# Side-chain recognition between a minibinder and a Deinococcus NERD domain-containing protein

The target was a NERD domain-containing protein from Deinococcus.

Target sequence: MTIARVPSTYITSAPQTPFLRSVRFEENLYTLSDDWFIREDITVGRYTLDYVLVSSFGVFSLLPQKRSGVVHQQGDQIFVNNDRQAQAIQNAWHATQALEQVLGTRVHPVLVYRELASRTQEPSGVVGRRGYTAEAAESPEQTHWKAQGTLITSWEHLPEALGTFPHRVLGGLDVAHFCKQLRRYRQ

Starting binder: MSRRDRPFTEEDAERVLAEVERLLAAGDLAAAERAFDEGEDRMIASYVSHGTAPGRHLFYRARRRL

Here is the predicted structure of the unmutated complex.
């Protein structure tokens, strides 16, 4: 059943309780433009995808991560709090490939973390020969990363990260087709 | 202009979702799901024909709430 019964607490515009902060993370999905269609709870074989986005810009599998932290990147490796995210990326691709097989189209995996900050304080001129931190340069904080074909971002910056796919590669009929096809896989 | 040729509006979405709520209250889950899917089809057809899907966020919020 794709229509879930709403808990009674929803209908009361409940005040700002601390336990509703995790719900706030996902609200940015619902601010996307009319180009973006959201499918929830898609199950393909053994894989469940909390969200699949369909748009003229492509099809995206969103894989929420229950982690917040500081991001740094070394080549194609992404670290959150110095923890390599290789398994999260591998799991994302396994689910994404399953979805690609049933849809017959390219799907872009997106790892979405609760909150991310970039590590901009790395004076690596001494150690890694990387550039210096931005303490002397006024560069914007990085809001998204790409590693191994996987987009990495936070819920807050998800719309900006999706904006890195600027080309309309699907027509309106393709969007309609995939939206309808995904109904077969809703939980 | 026929019904199919005009853009799907927020008012159209509200009418569909009121019907879905009525069917859920009557205990007819299958009919409610069909009504929801048919409303979404109209919204998507509006996107195909007119490039706009006003009210789509109402469907997504309703799905999460109902």
């Amino acid at each position: 059943m794709t229509i879930a019964r709403v808990p009674s607490t929803y209908i009361t515009s409940a005040p700002q309780t601390p336990f509703l902060r995790s719900v706030r993370f996902e609200e940015n999905l619902y601010t996307l433009s009319d180009d973006w269609f959201i499918r929830e709870d898609i199950t393909v074989g053994r894989y469940t995808l909390d969200y699949v986005l369909v748009s003229s810009f492509g099809v995206f599998s969103l894989l929420p991560q229950k982690r917040s932290g500081v991001v740094h990147q070394q080549g194609d490796q992404i670290f959150v709090n110095n923890d390599r995210q290789a398994q999260a990326i591998q799991n994302a691709w396994h689910a994404t490939q399953a979805l690609e097989q049933v849809l017959g189209t390219r799907v872009h995996p997106v790892l979405v973390y609760r909150e991310l900050a970039s590590r901009t304080q790395e004076p690596s001129g001494v150690v890694g020969r990387r550039g210096y931190t931005a303490e002397a340069a006024e560069s914007p904080e990085q809001t998204h990363w790409k590693a191994q074909g996987t987009l990495i971002t936070s819920w807050e910056h998800l719309p900006e990260a999706l904006g890195t796919f600027p080309h309309r590669v699907l027509g309106g009929l393709d969007v309609a087709h995939f939206c309808k096809q995904l109904r077969r896989y809703r939980q | 202009m026929s019904r199919r040729d005009r853009p799907f509006t927020e008012e159209d979405a509200e009418r569909v979702l009121a019907e879905v709520e009525r069917l859920l209250a009557a205990g007819d889950l299958a009919a409610a799901e069909r009504a929801f899917d048919e409303g979404e089809d109209r919204m998507i057809a509006s996107y195909v024909s007119h490039g706009t899907a006003p009210g789509r966020h109402l469907f997504y919020r309703a799905r999460r709430r109902l």

All structures and changes in binding described here were computed, and none was measured.

## The second helix and the C-terminal end

The first mutant changed binder glutamate 40 to glutamine and leucine 66 to arginine, and was predicted to be a far worse binder. Glu40, in the second helix, had formed salt bridges with target Arg39 and Arg183, while the terminal Leu66 had no steady contact. The mutant could not be placed reliably on the target. Both substitutions made the binder more positive, plausibly a liability near arginines, but their effects could not be separated.

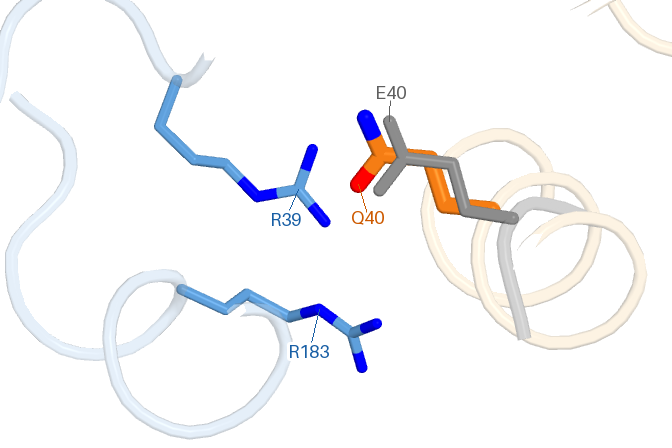
Glutamate 40 to glutamine beside target Arg39 and Arg183, with the old side chain gray, the new one orange and target residues blue. Dashes in these pictures mark polar contacts in a single prediction; the text follows the consensus of the predictions, so the two can differ.

When leucine 29 to phenylalanine and phenylalanine 36 to methionine were modeled together, the complex was destabilized. Neither second-helix position held a steady contact with the target before or after, so the contacts did not explain the loss.

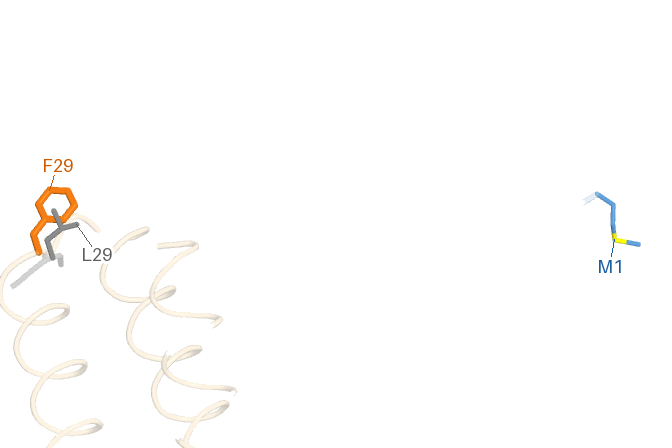
Leucine 29 to phenylalanine, with target Met1.

With arginine 65 to phenylalanine, in the third helix, predicted binding stayed put. The ring found target Tyr10, where the arginine had had no regular partner. However, binder Met43, Ile44 and Tyr47 lost contacts with target Phe37, Cys179 and Asp35, respectively, which may have offset the gain.

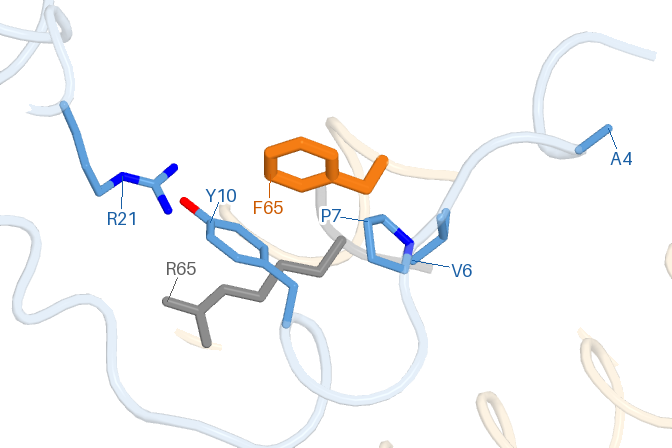
Arginine 65 to phenylalanine, with target Ala4, Val6, Pro7, Tyr10 and Arg21.

## Around target Asp34 and the neighboring helices

In the model, alanine 53 to serine left the binder no better or worse. In the loop between the second and third helices, Ala53 had hydrogen-bonded through its backbone to target Asp34 and rested against target Phe37. Serine kept the Phe37 contact and bonded to the Asp34 backbone, essentially trading one hydrogen bond for another, while binder Ile44 lost target Cys179. The starting binder remained the working design.

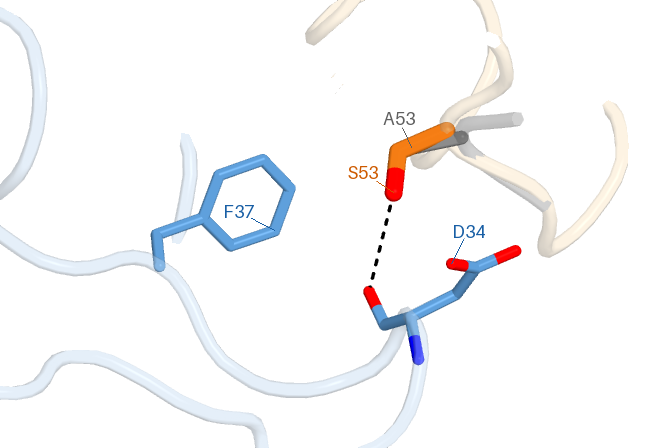
Alanine 53 to serine, with target Asp34 and Phe37.

Glutamate 33 to alanine, combined with valine 48 to leucine, greatly weakened the predicted interaction. In the second helix, Glu33 had lain against target Arg186 and formed a salt bridge with it; alanine did neither. Val48 had touched target Gly172 and Leu173, whereas the longer leucine met only Gly172. Binder Tyr47 gained a contact with target Asp34, and Ile44 again lost Cys179. Either the missing charge or a poorer fit could have been responsible.

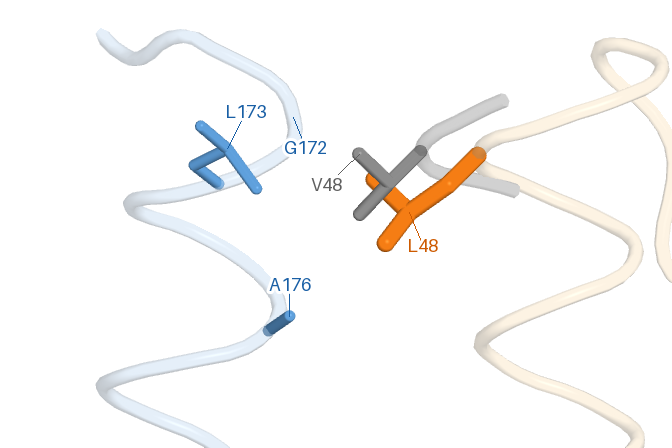
Valine 48 to leucine, with target Gly172, Leu173 and Ala176.

The arginine 56 to valine mutant, set against the working design, was a weaker binder in the prediction. From the third helix, Arg56 had hydrogen-bonded to the backbone of target Leu32, Ser33 and Trp36, and had both packed and paired its charge with target Asp34. Valine, short and nonpolar, only grazed this region. Contacts were rearranged elsewhere, including a new salt bridge from binder Arg61 to target Glu27, but apparently did not replace that network.

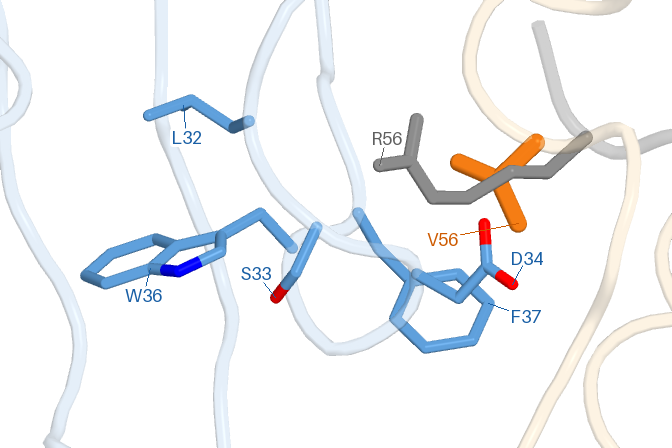
Arginine 56 to valine, with target Leu32, Ser33, Asp34, Trp36 and Phe37.

## The binder's tail and the target's helical face

Leucine 66 to glutamine gave a predicted worse binder. Neither terminal residue engaged the target steadily, yet the binder shifted, and its Ile44 and Tyr47 lost packing against target Cys179 and Asp35. The effect was presumably indirect. It also cautioned against blaming the first mutant's outcome on position 40 alone.

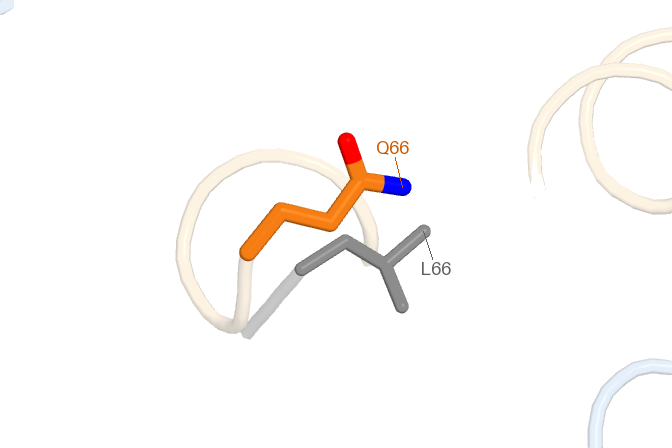
Leucine 66 to glutamine, with the old binder laid onto the new pose and no target residue near enough to draw.

When isoleucine 44 to leucine was modeled, the complex was stabilized. This second-helix residue had packed against Phe37, on a target strand, and Ala176 and Cys179, on a target helix. Leucine kept these and also reached target Lys180. Branching farther from the backbone probably suited the surface better, and leucine generally favors helices more than isoleucine does. Although binder Tyr47 lost its packing on target Asp35, and Ala53 its hydrogen bond to Asp34, this mutant became the working design.

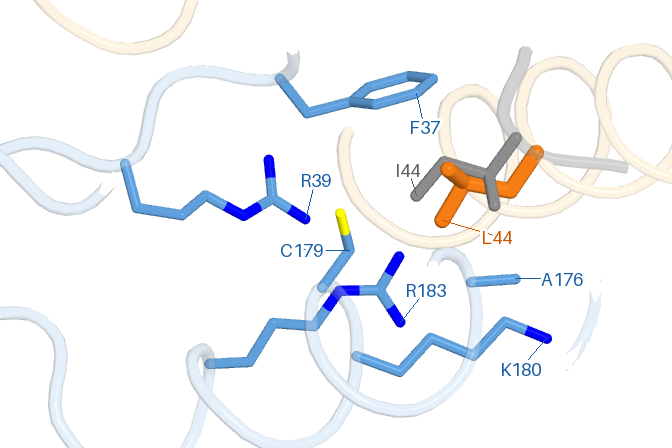
Isoleucine 44 to leucine, with target Phe37, Arg39, Ala176, Cys179, Lys180 and Arg183.

## The arginine patch and the connecting loop

With phenylalanine 36 to tyrosine and glutamate 40 to aspartate, computed binding was about unchanged. Tyr36 just brushed target Arg186, and Asp40 preserved the salt bridges to target Arg39 and Arg183. Binder Asp37, however, lost its own bridge to Arg183, and Tyr47 its hydrogen bond to target Asp35. The pair was not retained.

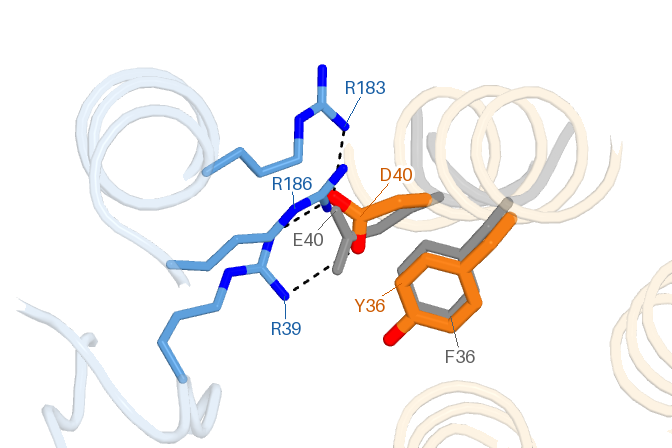
Glutamate 40 to aspartate and phenylalanine 36 to tyrosine, with target Arg39, Arg183 and Arg186.

In the model, phenylalanine 36 to tyrosine together with alanine 53 to serine left the binder better at binding the target. Tyr36 made no steady contact. Ser53 stayed against target Phe37 and bonded to the backbone of target Asp34, restoring a link missing since Leu44 was introduced. That might explain why a previously neutral serine now accompanied a gain, but neither substitution was tested alone on this background. Both entered the working design.

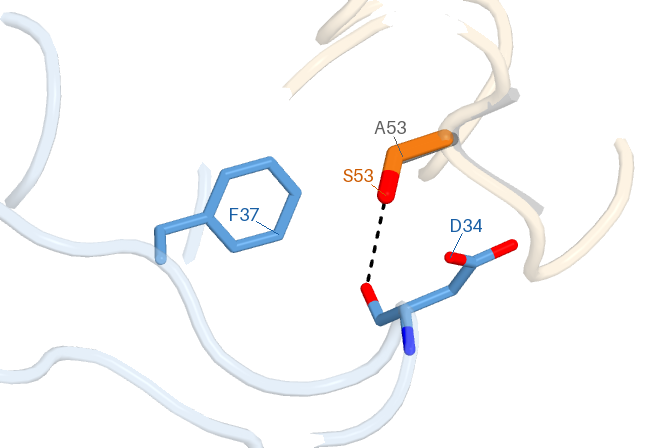
Alanine 53 to serine, with target Asp34 and Phe37.

Glutamate 40 to aspartate, paired with histidine 50 to tyrosine, weakened the modeled interaction. Position 50, late in the second helix, had no lasting target contact with either ring. Asp40 still bridged both target arginines, but binder Asp37 again lost Arg183, and Val48 lost target Gly172.

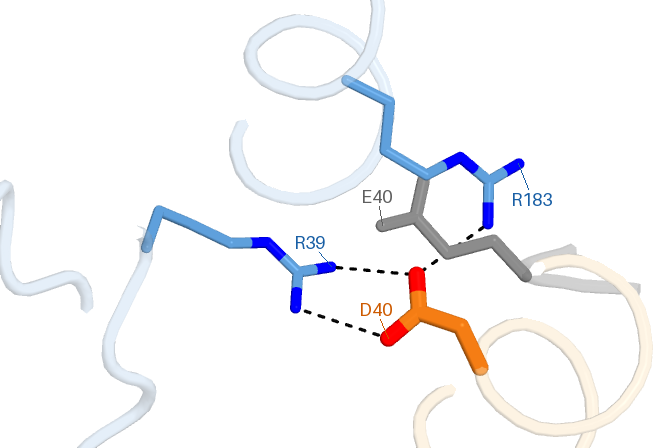
Glutamate 40 to aspartate, with target Arg39 and Arg183.

The mutant carrying histidine 50 to tyrosine and threonine 52 to proline was predicted to bind more weakly than the working design. Tyr50 again found no partner. In the loop, Thr52 had only skimmed target Asp34, whereas proline packed against both Asp34 and Asp35. Neighboring Ser53, though, lost its hydrogen bond and its contact with target Phe37.

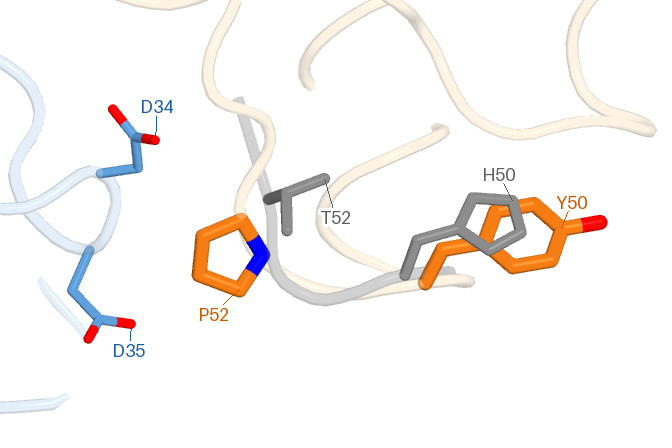
Threonine 52 to proline and histidine 50 to tyrosine, with target Asp34 and Asp35.

Threonine 52 to proline alone also gave a worse binder by prediction. Proline made the same contacts, Ser53 suffered the same losses, and the binder shifted, bringing its Tyr60 onto target Phe37 but breaking the hydrogen bond from its Tyr47 to target Asp35. Proline restricts the backbone, and probably kept the loop from presenting Ser53 properly.

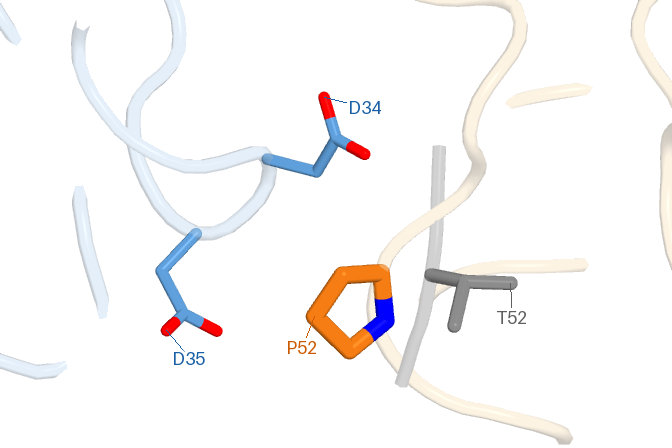
Threonine 52 to proline, with target Asp34 and Asp35.

## Along the second and third helices

When arginine 42 to glutamine was modeled, the complex was essentially unaffected. Neither side chain at this second-helix position engaged the target, and the charge there appeared dispensable. The working design kept Arg42.

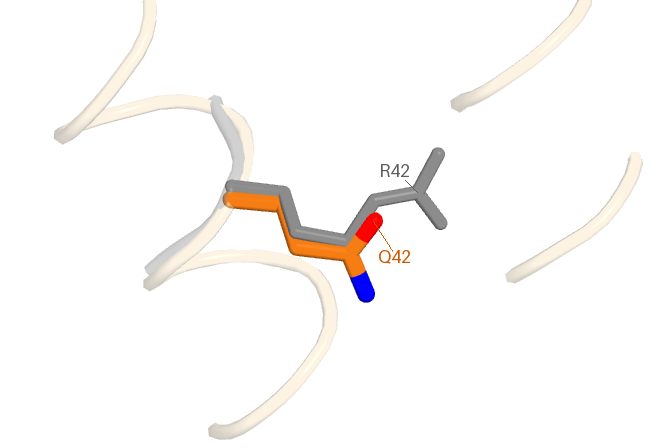
Arginine 42 to glutamine, with no target residue near enough to draw.

With serine 49 to glutamine and tyrosine 60 to aspartate, expected binding held roughly level. Position 49 stayed out of contact. In the third helix, Tyr60 had packed against target Tyr30 and Ile38 and hydrogen-bonded to the Ile38 backbone; aspartate kept only Tyr30. Binder Arg56 gained packing on target Phe37, perhaps compensating. Neither substitution was carried forward.

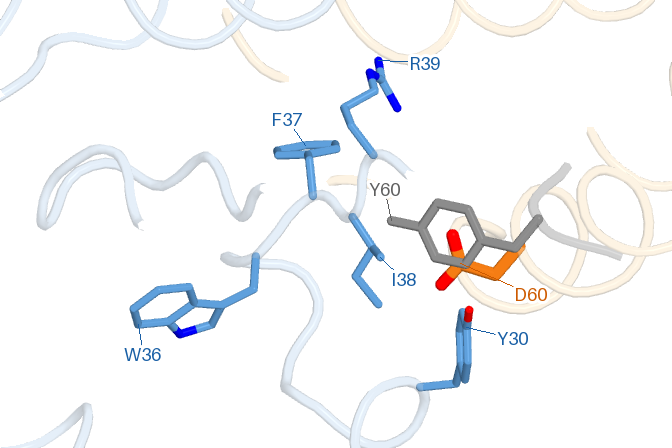
Tyrosine 60 to aspartate, with target Tyr30, Trp36, Phe37, Ile38 and Arg39.

In the model, glutamate 40 to aspartate by itself left the binder worse at binding the target. Its salt bridges to target Arg39 and Arg183 survived, and binder Thr52 gained a hydrogen bond to target Asp34, but binder Val48 lost target Gly172. Binder Asp37 lost its bridge to Arg183, as in every Asp40 mutant. The shorter side chain may have satisfied the arginines at its neighbor's expense, a cost that was not evident when it was introduced together with Tyr36 on the Ala53 background.

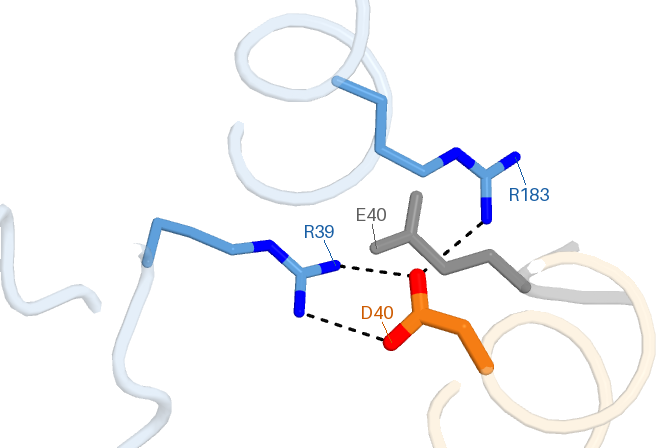
Glutamate 40 to aspartate, with target Arg39 and Arg183.

## The interface as a whole

The best design carried Tyr36, Leu44 and Ser53. It was predicted to bind far better than the starting binder, with a confidently modeled interface.

Final binder: MSRRDRPFTEEDAERVLAEVERLLAAGDLAAAERAYDEGEDRMLASYVSHGTSPGRHLFYRARRRL

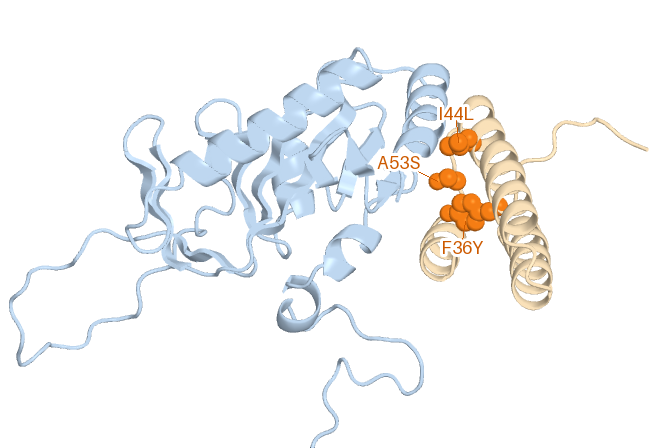
The whole final complex, with the target pale blue, the binder pale orange and side chains differing from the start as orange spheres.

The predictions favored an acidic second-helix face, with binder Glu33, Asp37, Glu40 and Asp41 meeting target Arg39, Arg183 and Arg186, and glutamate preferred over aspartate at 40. Beside it, binder Met43, Leu44, Tyr47 and Val48 supplied hydrophobic cover for target Phe37 and the helix spanning Gly172 to Lys180, with leucine preferred over isoleucine at 44. The target's Asp34 loop called for hydrogen-bond donors: binder Arg56 and Ser53, the latter favored in combination with Tyr36. Binder Tyr60 and Arg64 rested on target Tyr30, although the ring at 60 appeared replaceable.

The predictions disfavored valine at binder position 56, proline at 52 and glutamine at 66. They also argued against removing the acids at 33 or 40, though each removal was tested only alongside another substitution. An added contact was of little predicted value when established ones were lost in exchange.